# Fitting an antibody to an exodeoxyribonuclease X-like domain

The surface this antibody Fv covers is a patchwork of loops and short helices, with aromatic side chains lying among charged ones. It belongs to an exodeoxyribonuclease X-like C-terminal domain-containing protein from a Chloroflexota bacterium.

Target sequence: MPSLEEAQGREIAFGRFHGHTLGEIASFEPSYIDWLAQTISRDPDLVAAARVIQADLDARGVQRRPRPPLR

Starting antibody: VH: QVQLVQSGAEVKKPGASVKVSCKASGYTFTEYTIHWVRQAPGQGLEWMGTINPENGKANYAQKFQGRVSMTRDTSTSTVYMELSSLRYEDTAVYYCARPPDYSGSSSFPASEFALAYWGQGTLVTVSS VL: QSVLTQPASVSGSPGQSITISCTGTSSDGVDLDLVSWYQQHPGKAPKLMIYEVSKRPSGVSSRFSGSKSGNTASLTISGLQAEDEADYYCFSLANSTSWVFGGGTKLTVL

Predicted structure:
């Protein structure tokens, strides 16, 4: 398991946040961290980093479940 | 409507470089990555790399490392792919492509790993 | 690094169902949970038919379906029609850093 600092510094190389670190993503779109942890099945190191950040978000009480859009 | 319009066909000599453009319209340019894919005559599709137009970060297939450069110009909503040290086997149609529209949820762009919108293709012919 | 293996060709008669496979190896790092499928007619750009294993974009016929079992993703075309004759490619993320296409399958409708 990486440290929180190590997890936050990890950059991703795909998707809409390509080139951002997990720490940056956690600050502006924290629900994407949950999606990474659930969806990426073949990169256990990325999943481990995402789960460390999830635990930190949970401990700080960060809301991550967006409400469904109206209509 | 989403459109990706590419620059015209090119004929190049071996050893030269080519720079293909892909002008995006009909959506917020910085919101979606752009992929480059090529197809040699009679051959299959080959992924070359991707670029995030928001920050200009690019990720290249290992085969093209050192020969390919992907850039963008946000003021013109255009991405570029430059391939250097051209060889005869680089003769191909080069496509840019973008992921599907994100779903109604801003949190889960479930489709970001697929390619829904494609440019018309740019034939690059490498011949002496 | 990984290679996605597709049969070189498949064929079927109008009205039949056919299945095109896309197989990685367990050591490839390929995430078939993210597989997408493309149809390409001669001289045309590819068209997205299926993404995330089994999801169908708006405007794609329900005759096209996708599934996955183990290291093999499958595209199934039911009610085969002449216009389904094309090349088909699978595509997925490998090792969180690169994308890979399968080698392609030519579908002939006889």
């Amino acid at each position: 398991m990486p440290s929180l600092e190590e997890a936050q510094g990890r950059e991703i190389a795909f998707g809409r946040f390509h080139g951002h670190t997990l720490g940056e993503i956690a600050s502006f779109e924290p629900s994407y961290i949950d999606w990474l942890a659930q969806t990426i099945s073949r990169d256990p190191d990325l999943v481990a980093a995402a789960r460390v950040i999830q635990a930190d978000l949970d401990a700080r009480g960060v809301q991550r479940r967006p409400r469904p859009p109206l209509r | 409507q989403v459109q990706l319009v590419q620059s015209g066909a090119e004929v190049k000599k071996p050893g030269a470089s080519v720079k293909v453009s892909c002008k995006a319209s009909g959506y917020t340019f910085t919101e979606y990555t752009i992929h480059w894919v090529r197809q040699a005559p009679g051959q299959g599709l080959e992924w070359m790399g991707t670029i995030n137009p928001e920050n200009g970060k690019a990720n290249y297939a290992q085969k093209f490392q050192g020969r390919v450069s992907m850039t963008r110009d946000t003021s013109t909503s255009t991405v570029y792919m430059e391939l250097s040290s051209l060889r005869y086997e680089d003769t191909a149609v080069y496509y840019c492509a973008r992921p599907p529209d994100y779903s109604g949820s801003s949190s889960f762009p479930a489709s970001e790993f697929a390619l829904a919108y494609w440019g018309q293709g740019t034939l690059v012919t490498v011949s002496s | 690094q990984s290679v996605l293996t597709q049969p070189a060709s498949v064929s079927g008669s109008p009205g039949q169902s056919i299945t095109i496979s896309c197989t990685g190896t367990s050591s490839d790092g390929v995430d078939l949970d993210l597989v997408s499928w493309y149809q390409q007619h001669p001289g045309k750009a590819p068209k997205l038919m299926i993404y995330e294993v089994s999801k169908r974009p708006s405007g794609v016929s329900s005759r096209f379906s996708g599934s996955k079992s183990g290291n093999t993703a499958s595209l199934t075309i039911s009610g085969l029609q002449a216009e389904d004759e094309a090349d088909y490619y699978c595509f997925s993320l490998a090792n969180s850093t690169s994308w890979v296409f399968g080698g392609g399958t030519k579908l002939t409708v006889l």

Antibody residues are marked HC (heavy chain) or LC (light chain), unmarked residues belong to the target, and numbering is sequential along each chain. All structures and binding outcomes here are predictions, with no experimental measurements behind them. Each round makes replacements in the reference, meaning the best design so far, and is judged against it.

## 1. HC N59L, HC S107K and LC T97A

HC Asn59 hydrogen-bonds to the Ala13 backbone, while HC Ser107 grazes Glu29 and LC Thr97 grazes Ala13. With all three replaced, predicted affinity falls sharply, and the starting antibody remains the reference.

The variant cannot be placed reliably on the target. Leucine's side chain cannot make asparagine's hydrogen bond, which may contribute, but any of the three could be responsible.

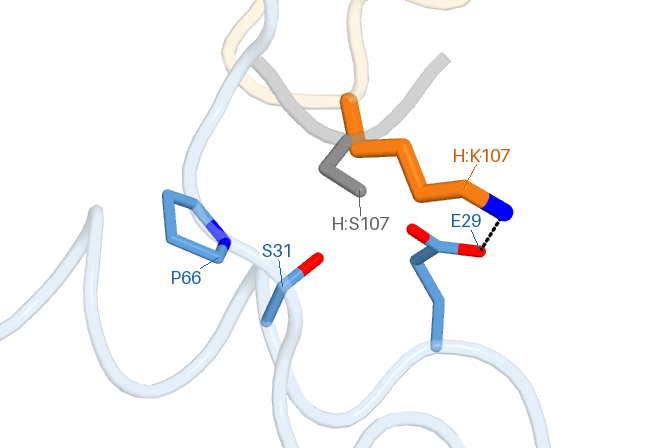
HC S107K, with the old side chain in gray, the new one in orange, and target residues Glu29, Ser31 and Pro66 in blue. The close-ups each come from a single predicted structure, whose polar contacts are dashed; the discussion ignores those that don't recur across predictions.

## 2. LC S26Q and LC W99Y

LC Ser26 only brushes Arg42, and LC Trp99 makes similarly light contact with Phe14. Computed binding goes up, so both replacements enter the reference.

LC Gln26 still just reaches Arg42, while LC Tyr99 skims both Phe14 and Gly15. The smaller ring may sit better against this loop, though such faint contacts explain little.

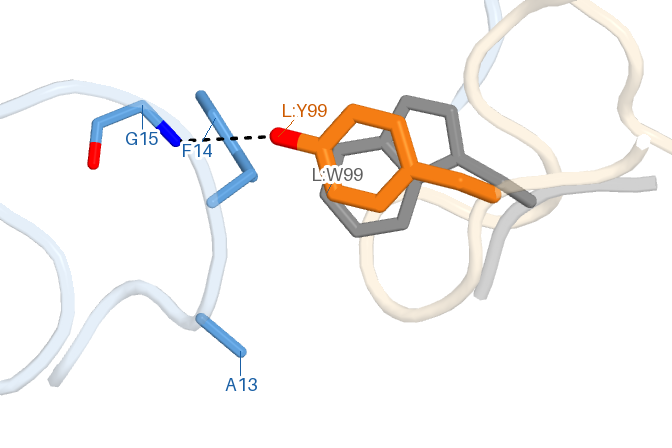
LC W99Y beside Ala13, Phe14 and Gly15.

## 3. HC T33E, HC Y102F and HC S105N

HC Thr33 grazes Gly15, HC Tyr102 rests against Arg16, and HC Ser105 has no consistent partner. Predicted affinity is essentially unchanged, and the reference stands.

HC Glu33 hydrogen-bonds to His18 and the Gly15 backbone, HC Phe102 stays against Arg16, and HC Asn105 brushes Arg65. The new bonds may be offset by the cost of stripping water from a carboxylate, or by HC Glu112 losing its packing against Arg16.

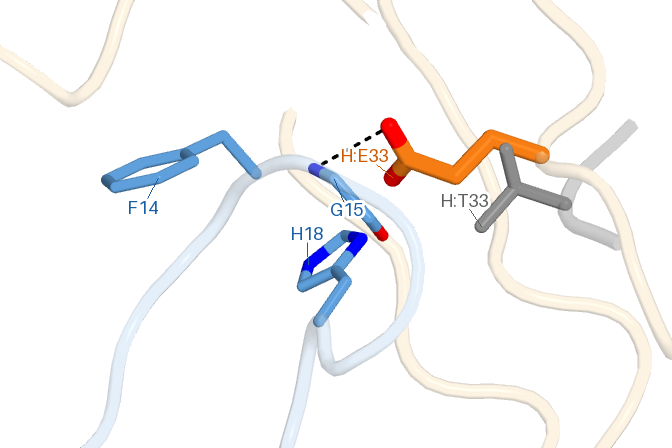
HC T33E with Phe14, Gly15 and His18.

## 4. LC D31E

LC Asp31, in CDR-L1, lies against Arg42. Lengthening it by one methylene brings a large predicted gain, and this variant becomes the reference.

LC Glu31 packs against Ile40 and Arg42, and hydrogen-bonds to the Ser41 side chain and the backbones of Ser41 and Arg42. LC Leu34 also picks up Trp35. Since the charge is the same, reach is the likely explanation: glutamate can bring its carboxylate to the loop's hydrogen-bond donors.

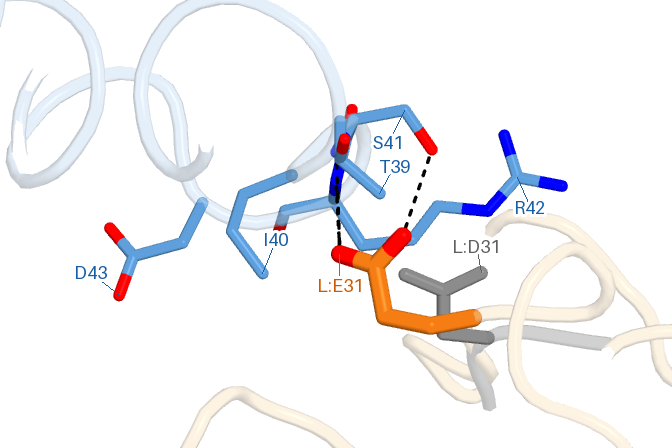
LC D31E along the stretch from Thr39 to Asp43.

## 5. HC Y102D and LC E52R

HC Tyr102 leans on Arg16, and LC Glu52 forms a salt bridge with Arg67. Computed binding holds about level, so neither replacement is kept.

HC Asp102 forms salt bridges with both arginines and meets Leu70 through packing and a backbone hydrogen bond. LC Arg52 gives up Arg67 and only skims Trp35 and Thr39. One chain's gain may cancel the other's loss.

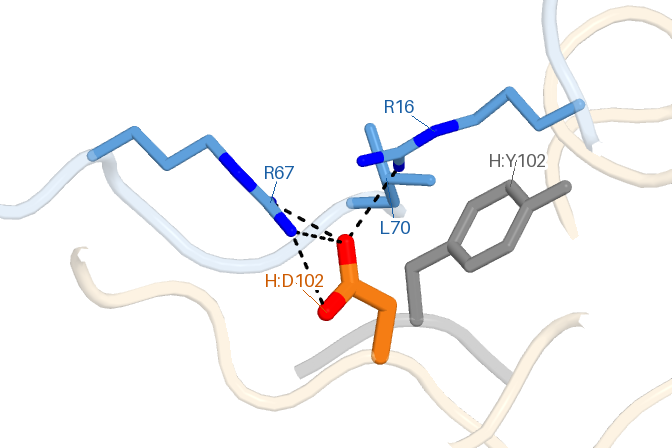
HC Y102D among Arg16, Arg67 and Leu70.

## 6. HC S106K

HC Ser106, in CDR-H3, makes glancing contact with Pro68. Lysine leaves predicted affinity about where it was, and the reference is unchanged.

HC Lys106 brushes Arg16, Glu29 and Ser31 without forming a salt bridge, contacts that are probably too loose to matter.

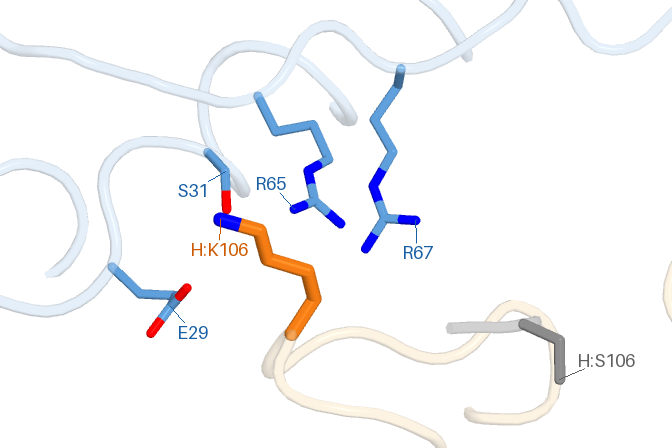
HC S106K near Glu29, Ser31, Arg65 and Arg67, with the old antibody laid onto the new pose.

## 7. HC G104V, HC E112G and LC S96R

HC Gly104 grazes Arg65. HC Glu112 nestles against Gly15, Arg16 and Tyr32, hydrogen-bonding to Tyr32 and the Arg16 backbone. LC Ser96 touches Phe14 and hydrogen-bonds to Asp43. Computed binding shows no clear change, and none of the three is carried forward.

HC Val104 finds no lasting contact and HC Gly112 hardly reaches Gly15. However, LC Arg96 forms a salt bridge with Asp43 and LC Thr97 settles against Ala13, which may compensate for the missing glutamate.

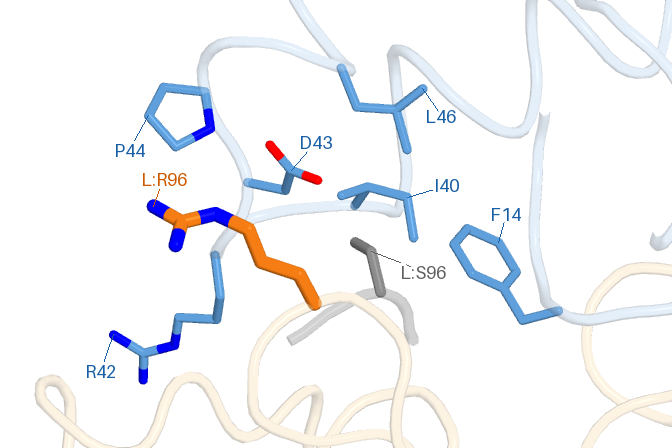
LC S96R with Phe14, Arg42, Asp43 and their neighbors.

## 8. HC S106K, HC P109T and LC L34F

HC Ser106 skims Pro68, HC Pro109 sits against Tyr32 and Trp35, and LC Leu34 also contacts Trp35. Predicted affinity rises, and all three replacements join the reference.

HC Lys106 lies along Arg67 and hydrogen-bonds to it through its own backbone, despite the nearby positive charge of Arg65. HC Thr109 meets Leu70, and LC Phe34 covers Thr39 and Ile40. HC Phe108 gains contact with Ser31 and a backbone hydrogen bond to Trp35, while HC Glu112 trades Tyr32 packing for a salt bridge with Arg16.

Removing proline may let CDR-H3 resettle. The lysine alone is neutral in round 6, so the gain probably needs at least one of the other replacements.

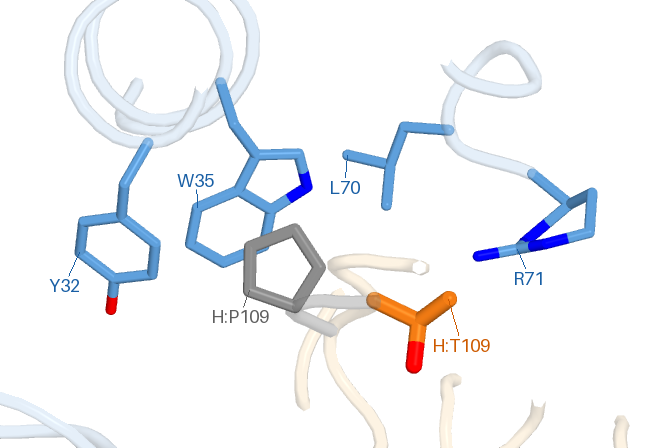
HC P109T with Tyr32, Trp35, Leu70 and Arg71.

## 9. HC I51L, HC K57R and LC L93Y

HC Ile51 grazes His18, HC Lys57 pairs with Glu11 and lies over Gly19, and LC Leu93 contacts Phe14. The result is a predicted loss, so the reference stays.

HC Leu51 has no stable contact, HC Arg57 keeps the salt bridge and adds a bond to the Gly19 backbone, and LC Tyr93 still meets Phe14. But LC Ser96 loses both Phe14 and Asp43, possibly displaced by the bulkier tyrosine.

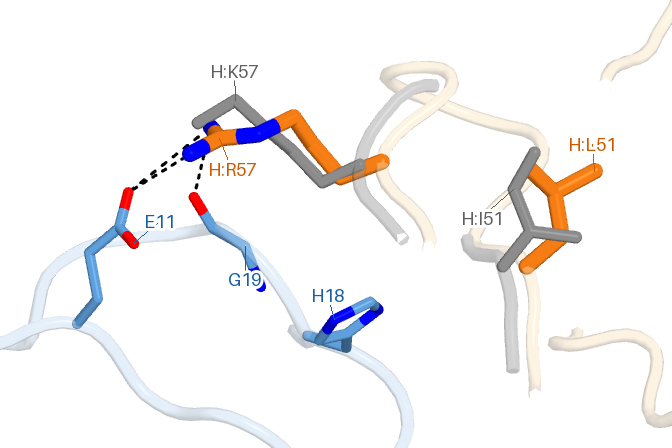
HC K57R and HC I51L near Glu11, His18 and Gly19.

## 10. HC K57N and LC F34H

HC Lys57 supplies the salt bridge to Glu11, and LC Phe34 covers Thr39 and Ile40. Computed binding goes down steeply, and both replacements are dropped.

HC Asn57 keeps Gly19 and makes a backbone hydrogen bond to His18, but loses Glu11. LC His34 bonds to the Thr39 backbone but leaves Ile40. The salt bridge from HC Glu112 to Arg16 also disappears. The new hydrogen bonds seem a poor exchange for two charge pairs and hydrophobic contact.

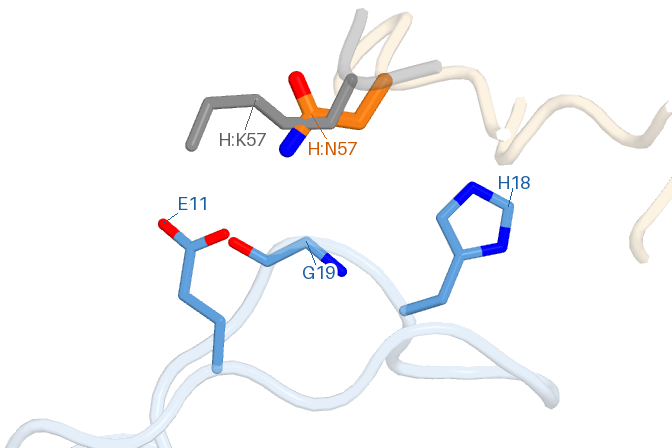
HC K57N beside Glu11, His18 and Gly19.

## 11. HC F113Y and LC Q26D

HC Phe113 sits against Phe14 and Trp35, and LC Gln26 by now rests on Arg42. Predicted affinity falls, leaving the reference in place.

LC Asp26 forms a salt bridge with Arg42. HC Tyr113 adds Gly15 contact and a hydrogen bond to Tyr32, exactly the interactions HC Glu112 loses. The extra hydroxyl appears to compete with a neighbor for the same partners.

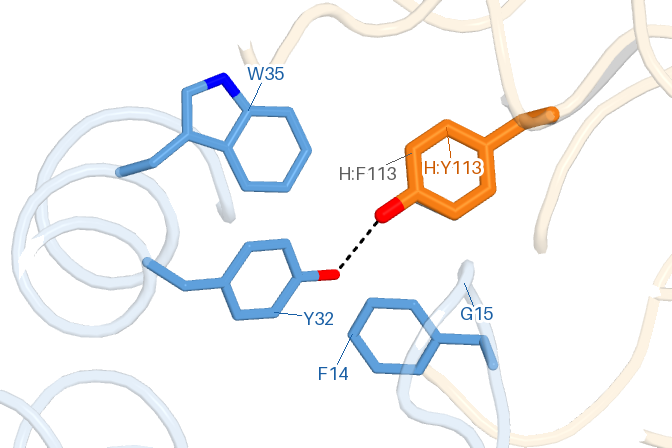
HC F113Y among Phe14, Gly15, Tyr32 and Trp35.

## 12. HC E112K

HC Glu112 contacts Gly15, hydrogen-bonds to Tyr32, and holds Arg16 by both backbone and charge. Reversing its charge causes a large predicted loss, so the glutamate stays.

No dependable model of the complex emerges. Repulsion from Arg16 is a plausible cause: glycine is tolerated here alongside other replacements in round 7, so adding a long, positive side chain may cost more than removing the acid.

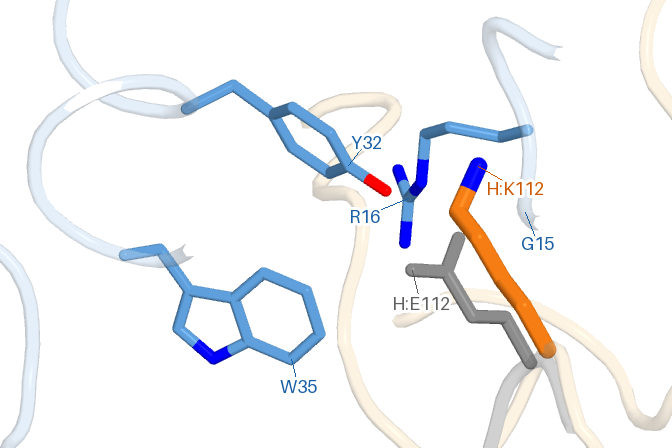
HC E112K laid onto the reference pose, with Gly15, Arg16, Tyr32 and Trp35.

## 13. HC F108E and LC L93Y

HC Phe108 is surrounded by Arg16, Phe17, Glu29, Ser31, Tyr32, Trp35 and Arg67, while LC Leu93 touches Phe14. Computed binding goes down by a wide margin, and the pair is discarded.

HC Glu108 exchanges that whole pocket for a salt bridge with Arg65, probably because a carboxylate suits its aromatic walls poorly. LC Tyr93 keeps Phe14, but LC Ser96 loses contacts as in round 9, so both replacements may contribute.

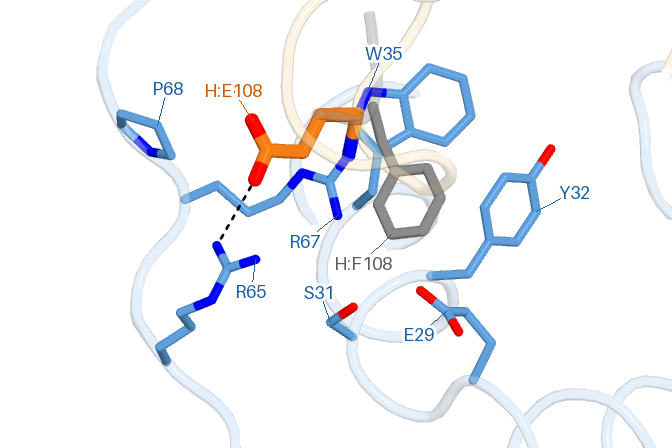
HC F108E with Glu29, Tyr32, Trp35, Arg65 and nearby residues.

## 14. LC F34M and LC S96A

LC Phe34 lies across Thr39 and Ile40, and LC Ser96 contacts Phe14 and hydrogen-bonds to Asp43. Together the replacements lower predicted affinity, and neither is retained.

LC Met34 only brushes its two partners, while LC Ala96 keeps its packing but has no hydroxyl for Asp43. Either the missing ring or the missing bond could account for this.

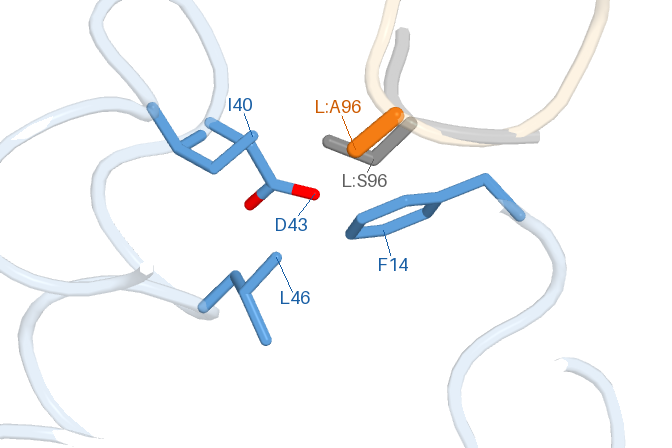
LC S96A beside Phe14, Ile40, Asp43 and Leu46.

## 15. LC G29Q and LC K55W

LC Gly29 grazes Arg42, and LC Lys55 lies against Arg71. A predicted loss follows, and the reference holds.

LC Gln29 and LC Trp55 make much the same contacts as before, though HC Phe108 loses Phe17. The local contacts offer no clear explanation.

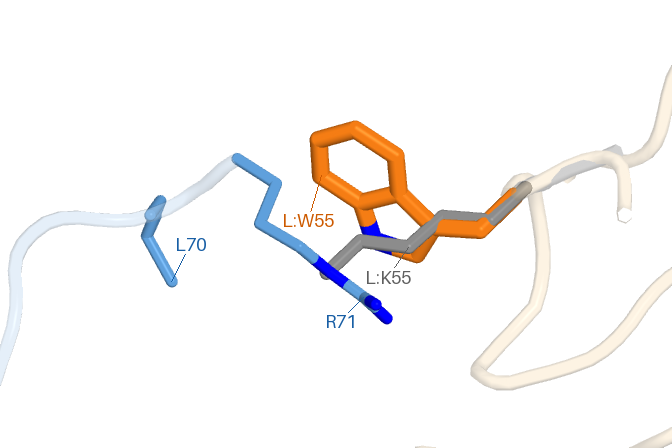
LC K55W next to Leu70 and Arg71.

## 16. LC E31Q and LC S96N

LC Glu31 hydrogen-bonds to Ser41 and Arg42, and LC Ser96 to Asp43. With amides at both positions, computed binding goes down, and the variant is set aside.

LC Asn96 preserves the serine's contacts. LC Gln31 keeps Ser41 but bonds to the backbone of Thr39 instead of Arg42. This suggests the loop prefers a charged acceptor, although the two replacements are not tested separately.

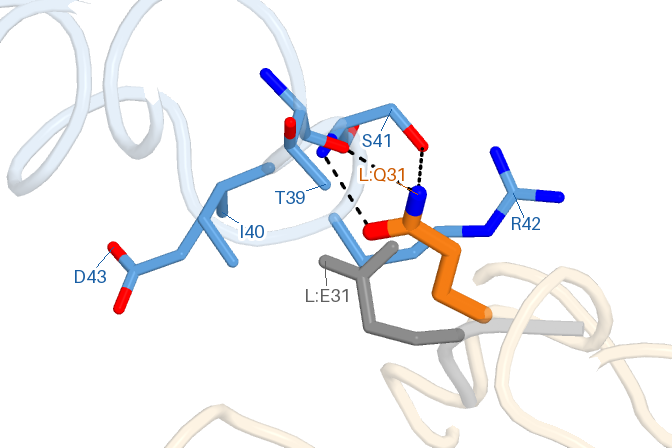
LC E31Q alongside Thr39 through Asp43.

## 17. HC A110V and LC K55D

HC Ala110 just reaches Trp35, and LC Lys55 rests on Arg71. Predicted affinity falls, so the reference is kept.

HC Val110 packs against Trp35 and LC Asp55 pairs with Arg71. Meanwhile, HC Phe108 loses its Arg16 contact and its bond to Trp35, and HC Glu112 loses its salt bridge. The branched valine may push CDR-H3 out of position.

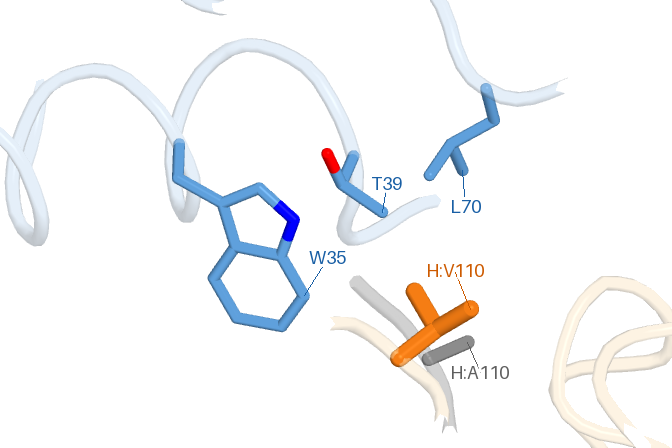
HC A110V near Trp35, Thr39 and Leu70.

## What the target wants from a binder

The best design is the one from round 8, a large predicted gain over the start. It carries HC S106K and P109T with LC S26Q, D31E, L34F and W99Y.

Final antibody: VH: QVQLVQSGAEVKKPGASVKVSCKASGYTFTEYTIHWVRQAPGQGLEWMGTINPENGKANYAQKFQGRVSMTRDTSTSTVYMELSSLRYEDTAVYYCARPPDYSGSKSFTASEFALAYWGQGTLVTVSS VL: QSVLTQPASVSGSPGQSITISCTGTQSDGVELDFVSWYQQHPGKAPKLMIYEVSKRPSGVSSRFSGSKSGNTASLTISGLQAEDEADYYCFSLANSTSYVFGGGTKLTVL

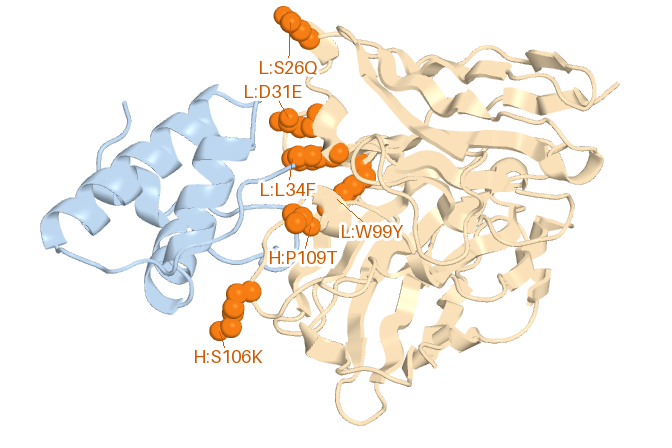
The final complex, with the target in pale blue, the antibody in pale orange, and side chains that differ from the start as orange spheres.

The predictions favor an aromatic center, with HC Phe108 in the pocket around Tyr32 and Trp35, and HC Phe113 against Phe14 and Trp35. Beside them, they favor LC Phe34 over Thr39 and Ile40, and a modest hydrophobe such as LC Leu93 at Phe14.

Around that center, they favor polar groups with suitable reach and charge. LC Glu31 at Ser41 and Arg42 is the clearest case, being the only gain traced to a single replacement. HC Glu112 pairs with Arg16, HC Lys57 with Glu11, and LC Ser96 with Asp43. HC Asn52, HC Glu54 and HC Asn55 hydrogen-bond to the loop bearing His18 and His20, but remain untested.

The predictions argue against lysine at HC 112. More tentatively, since these come from combined replacements, they disfavor an acid at HC 108, losing the charge at HC 57 or LC 31, and extra bulk at HC 110, HC 113 or LC 93. Several variants gain a salt bridge while predicted affinity falls, so weigh each new contact against what its neighbors give up.